Q: A glutamate on a helix of the target, a STAS/SEC14 domain-containing protein from a marine sediment metagenome, takes hydrogen bonds from both a side chain and the backbone of a nanobody's CDR2 loop. That nanobody is the starting binder.

The target is: MDMKIPEYEFLKDKNILLLKPSLIHRSQDSIETLRKIIELVAKYGYPNVLGDFRGLEIDFSLWSTIEKSKQWKRLGVSWNVKLAAVFDKLEDGNLMRINTLFSHGFNVTAYTDYDEAIEWLSKT

The starting nanobody is: QVQLQESGGGLVQPGGSLRLSCAASGSISNFNHLGWYRQPPGKQREWVATISARGKKTYADSVKGRFAISRDNAKNTVYLQMNDLKPEDTAVYYCNAFQQGRNSWGQGTQVTVSS

Modelled complex:
């Protein structure tokens, strides 16, 4: 099984787990990759999470987004963890994806400005 | 949920200009992003421009240098200045406000660029 640990950085001073784009692009293909991301979140004590999707073409369907949100809940990620995504632009697909996660009970939003995302994730 | 209402669309000749306005029913200062989207005839809706809470502006390549997004938080209004309009800019233009996973869309305003 080709299991990849995501490229990431833990921003200790802000208690934010930053996930980098290349692995997130691959995660559409594997629940095992999602499990490794959840293990990483648990390792750092359930910090807030920033997914940095800048420079990627996100190829997620609405169905895949719904299935992944169910898997996040099954694995213990919930409202108490703030999630932010940063995109180069907020296309309909990205708006729909984030809205779908929000409607499934995730404390989630999106930005096109990295510093605005960090600011939101840093507020208690 | 904020309500959005677009205005300023119409018929214009190639090379002309239009200014679209999007009036919000409430404060827009707290939104993550405010944006303009358009749906050309027979095509899917596509992104045009976004302005962030800090005022960072981003544009689709097809409109960069011709269109300018702005906002006036005191008037709860977002603008799209469209210059040097081309027939391919013909579309229904939609305003979007996005905060914390919630989308709000306006009803759309028609822009037609035709000689």
């Amino acid at each position: 099984m080709d299991m990849k640990i995501p490229e990431y950085e833990f921003l200790k001073d802000k208690n934010i787990l930053l996930l980098k784009p290349s692995l997130i692009h691959r995660s559409q293909d594997s629940i095992e990759t999602l499990r490794k991301i959840i293990e990483l979140v648990a390792k750092y004590g359930y910090p807030n999470v920033l997914g940095d999707f800048r420079g990627l073409e996100i190829d997620f369907s609405l169905w895949s987004t719904i299935e992944k949100s169910k898997q996040w809940k099954r694995l213990g990620v919930s409202w108490n963890v703030k999630l932010a995504a940063v995109f180069d632009k907020l296309e309909d697909g990205n708006l729909m994806r984030i809205n779908t996660l929000f409607s499934h009970g995730f404390n989630v939003t999106a930005y096109t400005d990295y510093d605005e995302a960090i600011e939101w994730l840093s507020k208690t | 949920q904020v309500q959005l209402q677009e205005s300023g669309g119409g018929l214009v000749q190639p090379g002309g200009s239009l200014r679209l306005s999007c009036a919000a029913s409430g404060s827009i200062s707290n939104f993550n992003h405010l944006g303009w989207y358009r749906q050309p005839p027979g095509k899917q809706r596509e992104w045009v421009a976004t302005i962030s809470a800090r005022g960072k502006k981003t544009y689709a390549d097809s409109v960069k240098g011709r269109f300018a997004i702005s906002r006036d938080n005191a008037k709860n209004t977002v603008y799209l200045q469209m210059n040097d309009l081309k027939p391919e800019d013909t579309a229904v233009y939609y305003c979007n406000a996005f905060q914390q996973g919630r989308n709000s869309w306006g009803q759309g305003t028609q822009v037609t660029v035709s000689s």

How are its mutants judged?

A: Every structure and every change in binding here is computed, and none is measured. Each mutant is compared with the parent, the best design up to that point. Residues are numbered sequentially along each chain, without an antibody numbering scheme.

Q: Is the Ser52→His mutant a weaker or stronger partner for the target?

A: Much weaker, the prediction says. In the parent, Ser52 of CDR2 hydrogen-bonds to that glutamate, the target's Glu116. The mutant cannot be placed reliably, but a histidine ring plausibly needs more room than the small hydroxyl it replaces. Serine stays.

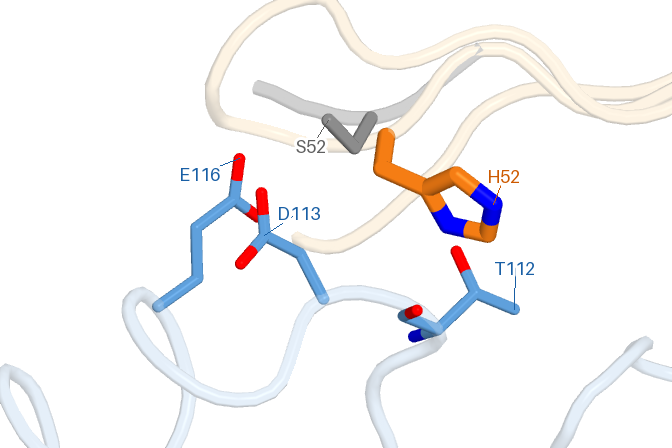
Ser52→His overlaid on the parent's pose, with the old side chain gray, the new one orange, and target Thr112, Asp113 and Glu116 blue. These views use one predicted model apiece and draw its polar contacts as dashes; only those that persist from model to model count as bonds in the text.

Q: After Gly101→Leu/Arg102→Glu, does the binder attach better than before?

A: No, it is predicted to attach far less well. In the parent's CDR3, Gly101 lightly brushes the target around Ile98 and Val108, while Arg102 rests against the target's Phe102. No dependable binding mode emerges for the mutant. Added bulk, reversed charge or both could be responsible, and neither mutation is kept.

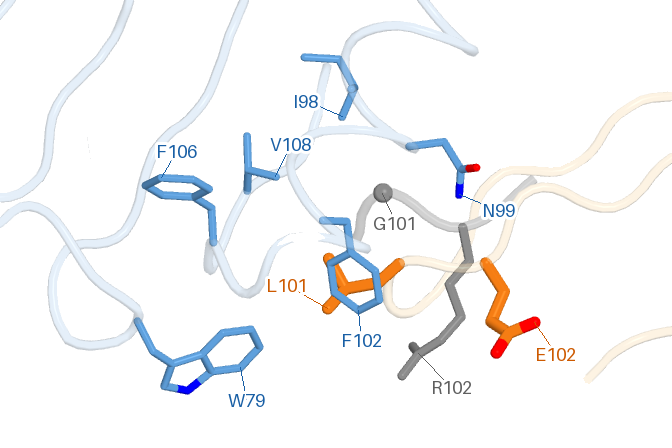
Gly101→Leu/Arg102→Glu overlaid on the parent's pose, near target Ile98, Asn99, Phe102 and Val108.

Q: Does the nanobody bind better with Arg54→Tyr/Gly101→Val?

A: No, modelled binding is far worse. Arg54 in CDR2 lies against the target's Asp115 and Glu116 and forms a salt bridge with its Glu119. Tyrosine cannot supply that charge, and valine may crowd CDR3. With the mutant's placement uncertain and the mutations paired, their effects cannot be separated.

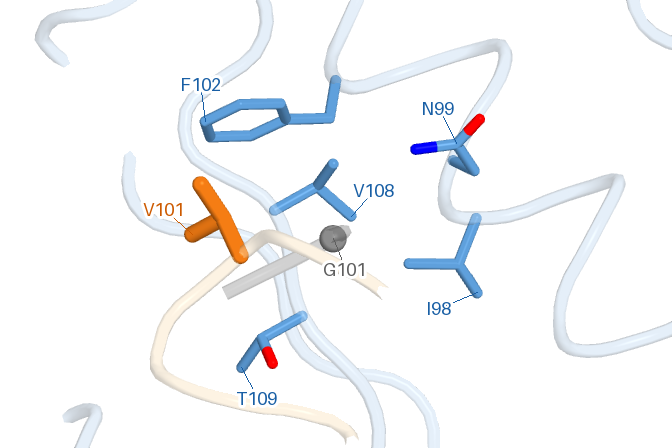
Gly101→Val overlaid on the parent's pose, near target Ile98, Phe102, Val108 and Thr109.

Q: What should Ser52→Asp/Arg102→Gly do to complex formation?

A: Complex formation is predicted to be strongly disfavoured. No reliable arrangement is found, so the explanation is an inference. Aspartate would put a negative charge beside the target's Glu116, where serine offers a hydrogen bond, and glycine removes the side chain that meets the target's Phe102.

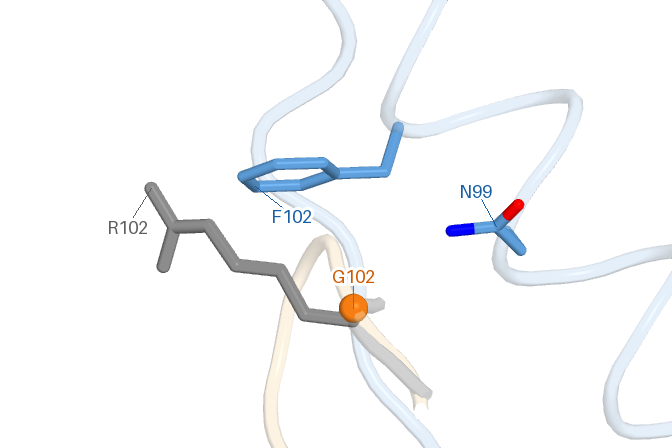
Arg102→Gly overlaid on the parent's pose, beside target Asn99 and Phe102.

Q: Asn32→Val: keep or toss, binding-wise?

A: Toss, as predicted binding worsens. Asn32 in CDR1 hydrogen-bonds to the target's Thr109 and Ala110 backbone, and leans on its Tyr111. Valine's own contacts are uncertain, but its side chain cannot make hydrogen bonds, which probably explains the loss.

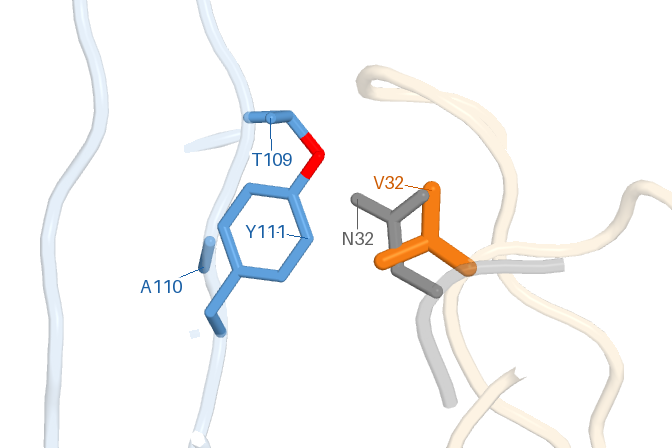
Asn32→Val beside target Thr109, Ala110 and Tyr111.

Q: Does Arg54→Gly disrupt association with the target?

A: Yes, association is predicted to weaken. Glycine has nothing with which to reach the target's Glu119 or cover its Asp115 and Glu116. The mutant has no trustworthy pose, but this lone mutation suggests that a long, positive side chain suits that acidic helix.

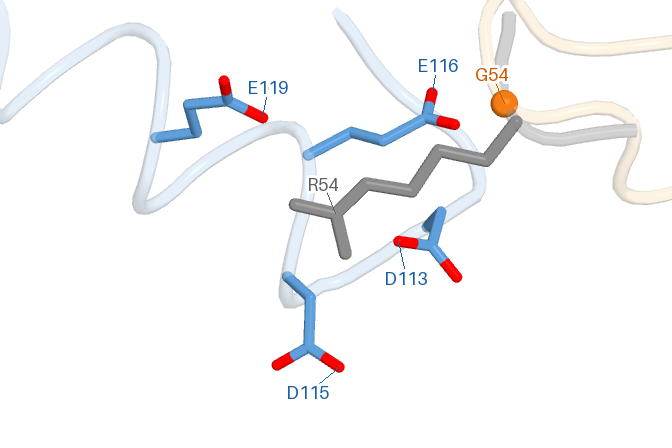
Arg54→Gly with target Asp113, Asp115, Glu116 and Glu119.

Q: Does Ser52→Lys/Gly101→His make a weaker or stronger partner?

A: A far weaker one, by prediction. Lysine might seem a good match for the target's Glu116, yet it replaces a short hydrogen-bonding group, while histidine fills the space beside CDR3. Crowding at either spot is plausible, though there is no settled complex to show it.

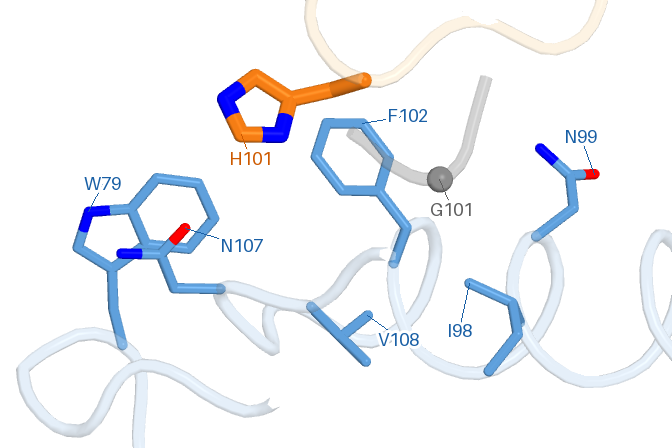
Gly101→His overlaid on the parent's pose, near target Ile98, Phe102, Asn107 and Val108.

Q: Does the binder attach better after Phe98→Leu?

A: Yes, it is predicted to attach far better, and this mutant becomes the parent. Phe98 in CDR3 touches the target's Leu95, Ile98 and Ala110, whereas leucine retains only Ala110. The binder's His33 also loses its hydrogen bonds to the target backbone at Ala110 and Thr112, along with its contact with Tyr111. These losses do not explain the gain, although a smaller, more flexible hydrophobic side chain may fit more easily.

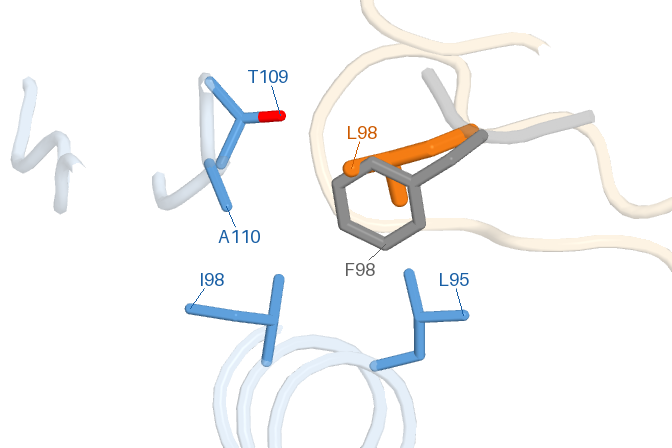
Phe98→Leu among target Leu95, Ile98, Thr109 and Ala110.

Q: Is binding better with Gln100→Glu?

A: No, it is computed to be about the same, so glutamine stays. This CDR3 residue hydrogen-bonds to the target's Thr109 through its own backbone, which glutamate does too. Elsewhere, binder Lys56 gains a hydrogen bond to the target's Thr112 backbone, while binder Asn32 loses one to target Tyr111 and binder Tyr37 parts from target Glu91.

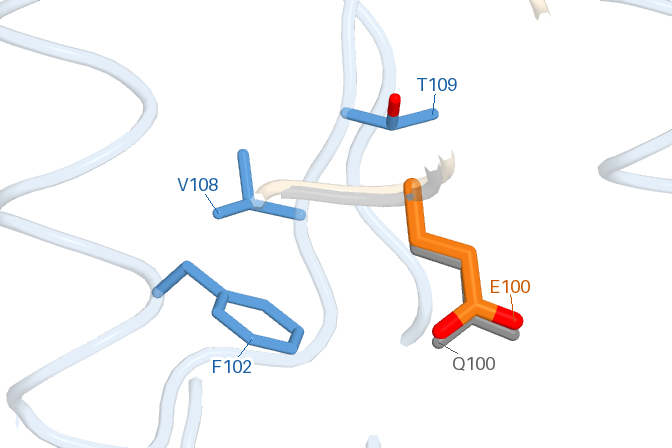
Gln100→Glu near target Phe102, Val108 and Thr109.

Q: What is the forecast for complex formation with His33→Val?

A: It is predicted to be favoured, and valine is carried forward. In the parent, His33 of CDR1 rests only on the target's Leu90, while valine nestles against its Leu90, Tyr111 and Thr112. A compact, branched side chain seems to suit this largely nonpolar patch. Binder Lys56 also gains a hydrogen bond to the target's Thr112 backbone and binder Asn103 meets target Asn99, though binder Asn32 loses its hydrogen bond to target Tyr111.

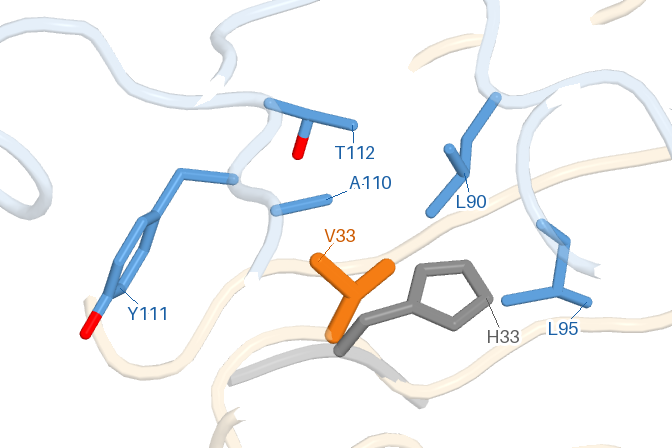
His33→Val among target Leu90, Leu95, Tyr111 and Thr112.

Q: Keep or toss Ala53→Arg/Thr58→Asn?

A: Keep, since modelled binding improves, and both CDR2 mutations enter the parent. Arg53 makes the same backbone hydrogen bond to the target's Glu116 as alanine. Asn58 grazes the target's Asp88, as threonine does, and now its Thr112 too, while binder Lys56 loses its bond to that residue's backbone. The contacts explain little. Extra positive charge near an acidic helix may help, but neither mutation can be credited alone.

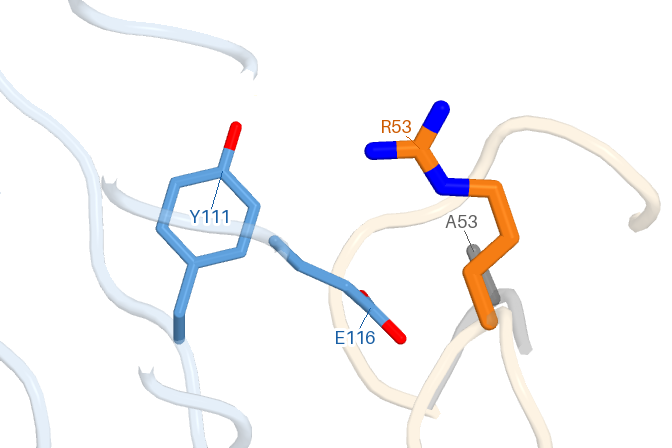
Ala53→Arg beside target Tyr111 and Glu116.

Q: Does Asn96→Ser disrupt association?

A: Yes, severely, in the prediction. Asn96, at the base of CDR3, only skims the target's Leu95. The mutant docks differently, with serine faintly touching the target's Phe102. So slight a contact does not account for the loss, and asparagine may instead support the loop's shape.

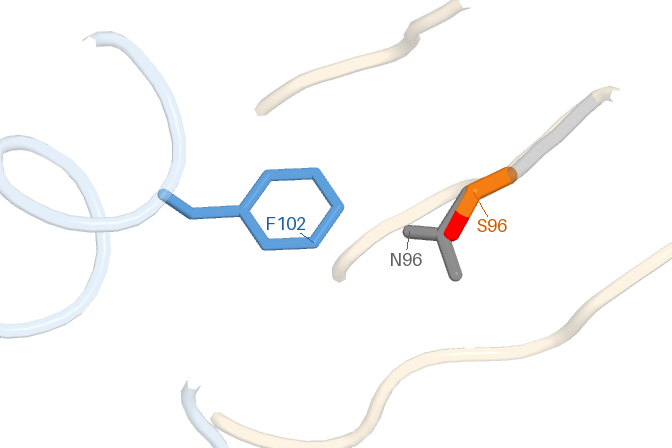
Asn96→Ser near target Phe102, with the parent overlaid on the mutant's pose.

Q: Is Ser52→Tyr/Asn58→Ser a weaker or stronger partner?

A: Much weaker, as modelled, with no convincing placement on the target. The parent's Ser52 bonds to target Glu116, whereas its Asn58 makes only glancing contact. The bulky tyrosine is the likelier cause, given the result with histidine alone at that position, but this pair does not isolate it.

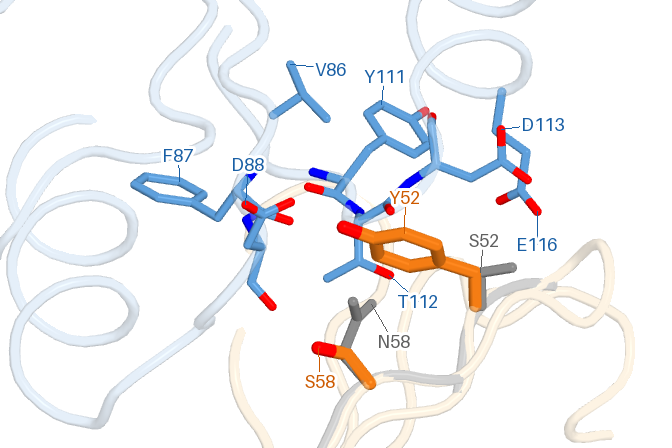
Ser52→Tyr/Asn58→Ser overlaid on the parent's pose, near target Asp88, Thr112, Asp113 and Glu116.

Q: Does the current parent attach better after Gln100→Glu?

A: No, it is expected to attach about as before, and glutamine again stays. The backbone hydrogen bond to the target's Thr109 persists, and the added negative charge finds no new partner.

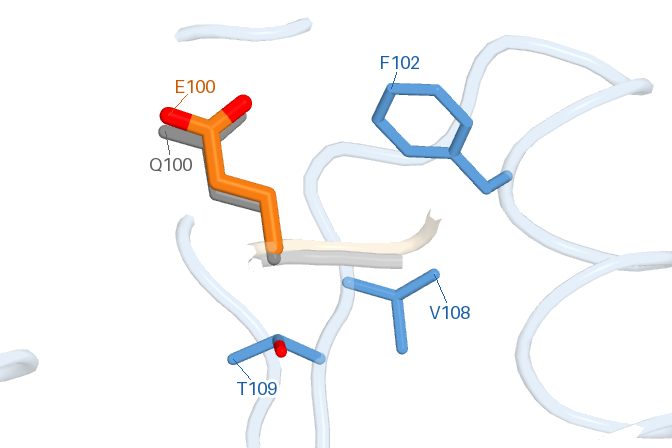
Gln100→Glu with target Phe102, Val108 and Thr109.

Q: Does Arg54→Tyr/Gln100→Trp give better binding?

A: No, computed binding is far worse. The nanobody shifts, and neither new aromatic residue holds a consistent contact. Position 54 loses its links to the target's Glu116 and Glu119, and position 100 its bond to the target's Thr109. Losing arginine fits the earlier results, though tryptophan may contribute.

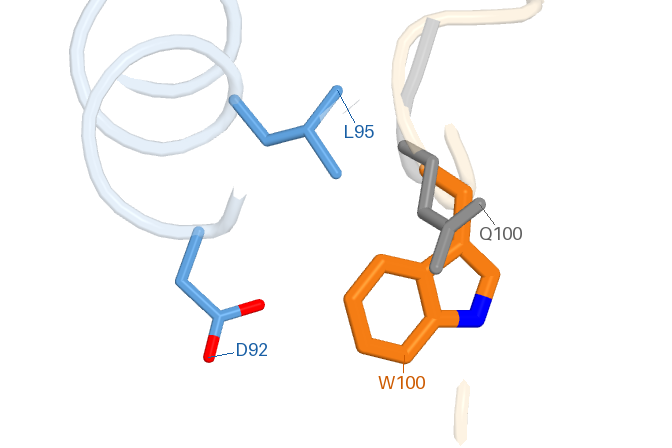
Gln100→Trp near target Asp92 and Leu95, with the parent overlaid on the mutant's pose.

Q: How should Gly101→Met affect complex formation?

A: It is predicted to be disfavoured. In this parent, Gly101 makes a backbone-to-backbone hydrogen bond with Val108 on a target strand. Methionine gives that up to lie against the target's Phe102 and Asn107, and binder Gln100 reaches target Trp120. The added packing apparently does not repay the loss of the close backbone approach that glycine allows.

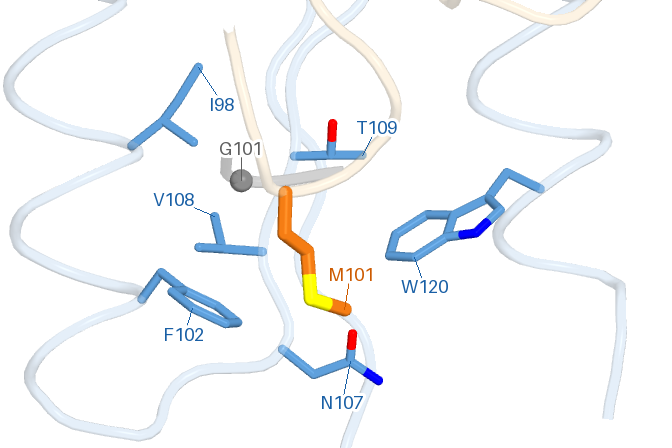
Gly101→Met among target Phe102, Asn107, Val108 and Trp120.

Q: Gln100→Ile: keep or toss?

A: Either, as predicted binding is essentially unaffected, and the parent keeps glutamine. Isoleucine exchanges the backbone hydrogen bond for packing against the target's Thr109 and Trp120, which seems an even trade.

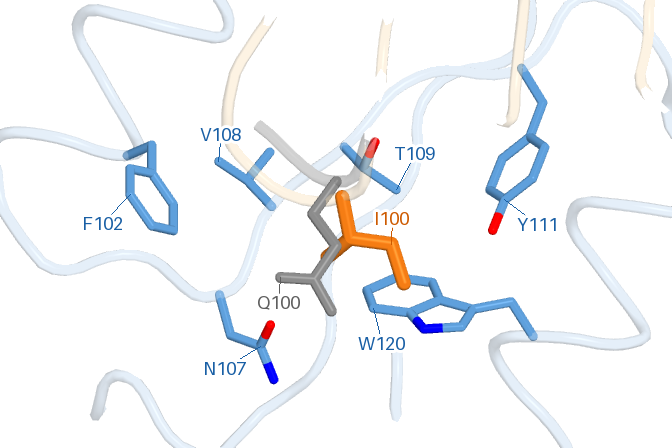
Gln100→Ile near target Val108, Thr109, Tyr111 and Trp120.

Q: Is association disrupted by Arg54→Trp?

A: Yes, it is predicted to be badly disrupted. The nanobody adopts another pose, in which tryptophan has no lasting contact with the target. Arginine's hold on the target's Glu116 and Glu119 is gone, suggesting that size is no substitute for positive charge here.

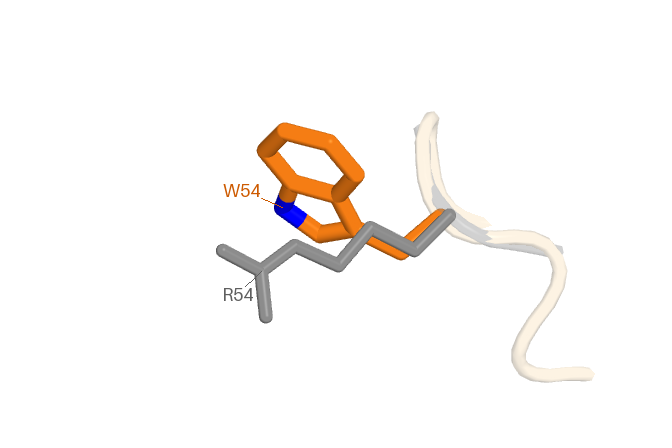
Arg54→Trp, with the parent overlaid on the mutant's pose and no target residue close enough to draw.

Q: Which design is best overall?

A: The one carrying His33→Val/Ala53→Arg/Thr58→Asn/Phe98→Leu. It is predicted to bind far better than the starting nanobody, and its interface is modelled with confidence.

Its sequence is: QVQLQESGGGLVQPGGSLRLSCAASGSISNFNVLGWYRQPPGKQREWVATISRRGKKNYADSVKGRFAISRDNAKNTVYLQMNDLKPEDTAVYYCNALQQGRNSWGQGTQVTVSS

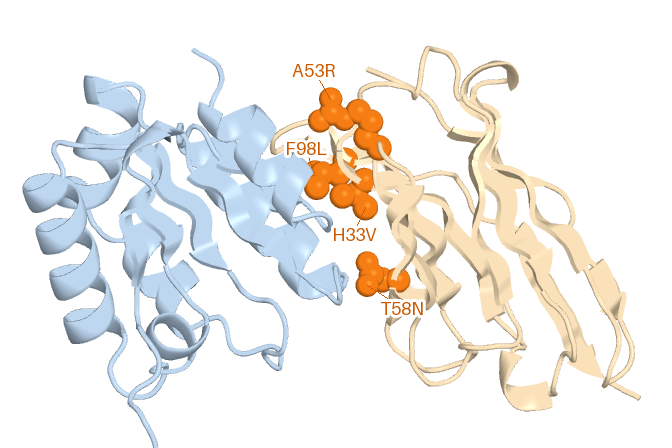
The whole final complex, with the target pale blue, the binder pale orange and the side chains that differ from the start as orange spheres.

Q: What does this target want from a binder?

A: At the target's acidic helix, the predictions favour a small hydrogen-bond donor at binder position 52, facing Glu116, and arginine at 54, reaching Glu119. The binder's Arg53 and Asn58 are favoured as a pair. Along the target strand from Val108 to Tyr111, they favour hydrogen bonds from the binder's Asn32 side chain and from its backbone at 100 and 101. Position 100 accepts glutamine, glutamate or isoleucine, while 101 does best as glycine.

Compact hydrophobic residues, the binder's Val33 and Leu98, suit the target surface around Leu90, Leu95 and Ala110. The framework contributes too, though no mutant probes it: Tyr37, Trp47 and Trp105 cover the target between Lys89 and Leu95, and Arg45 pairs with its Asp92. The binder's Arg102 lies on the target's Phe102, but is never changed alone.

The predictions argue against bulk at binder positions 52 and 101, glycine or an aromatic ring in place of Arg54, valine in place of Asn32, and serine in place of Asn96, however little that residue touches the target.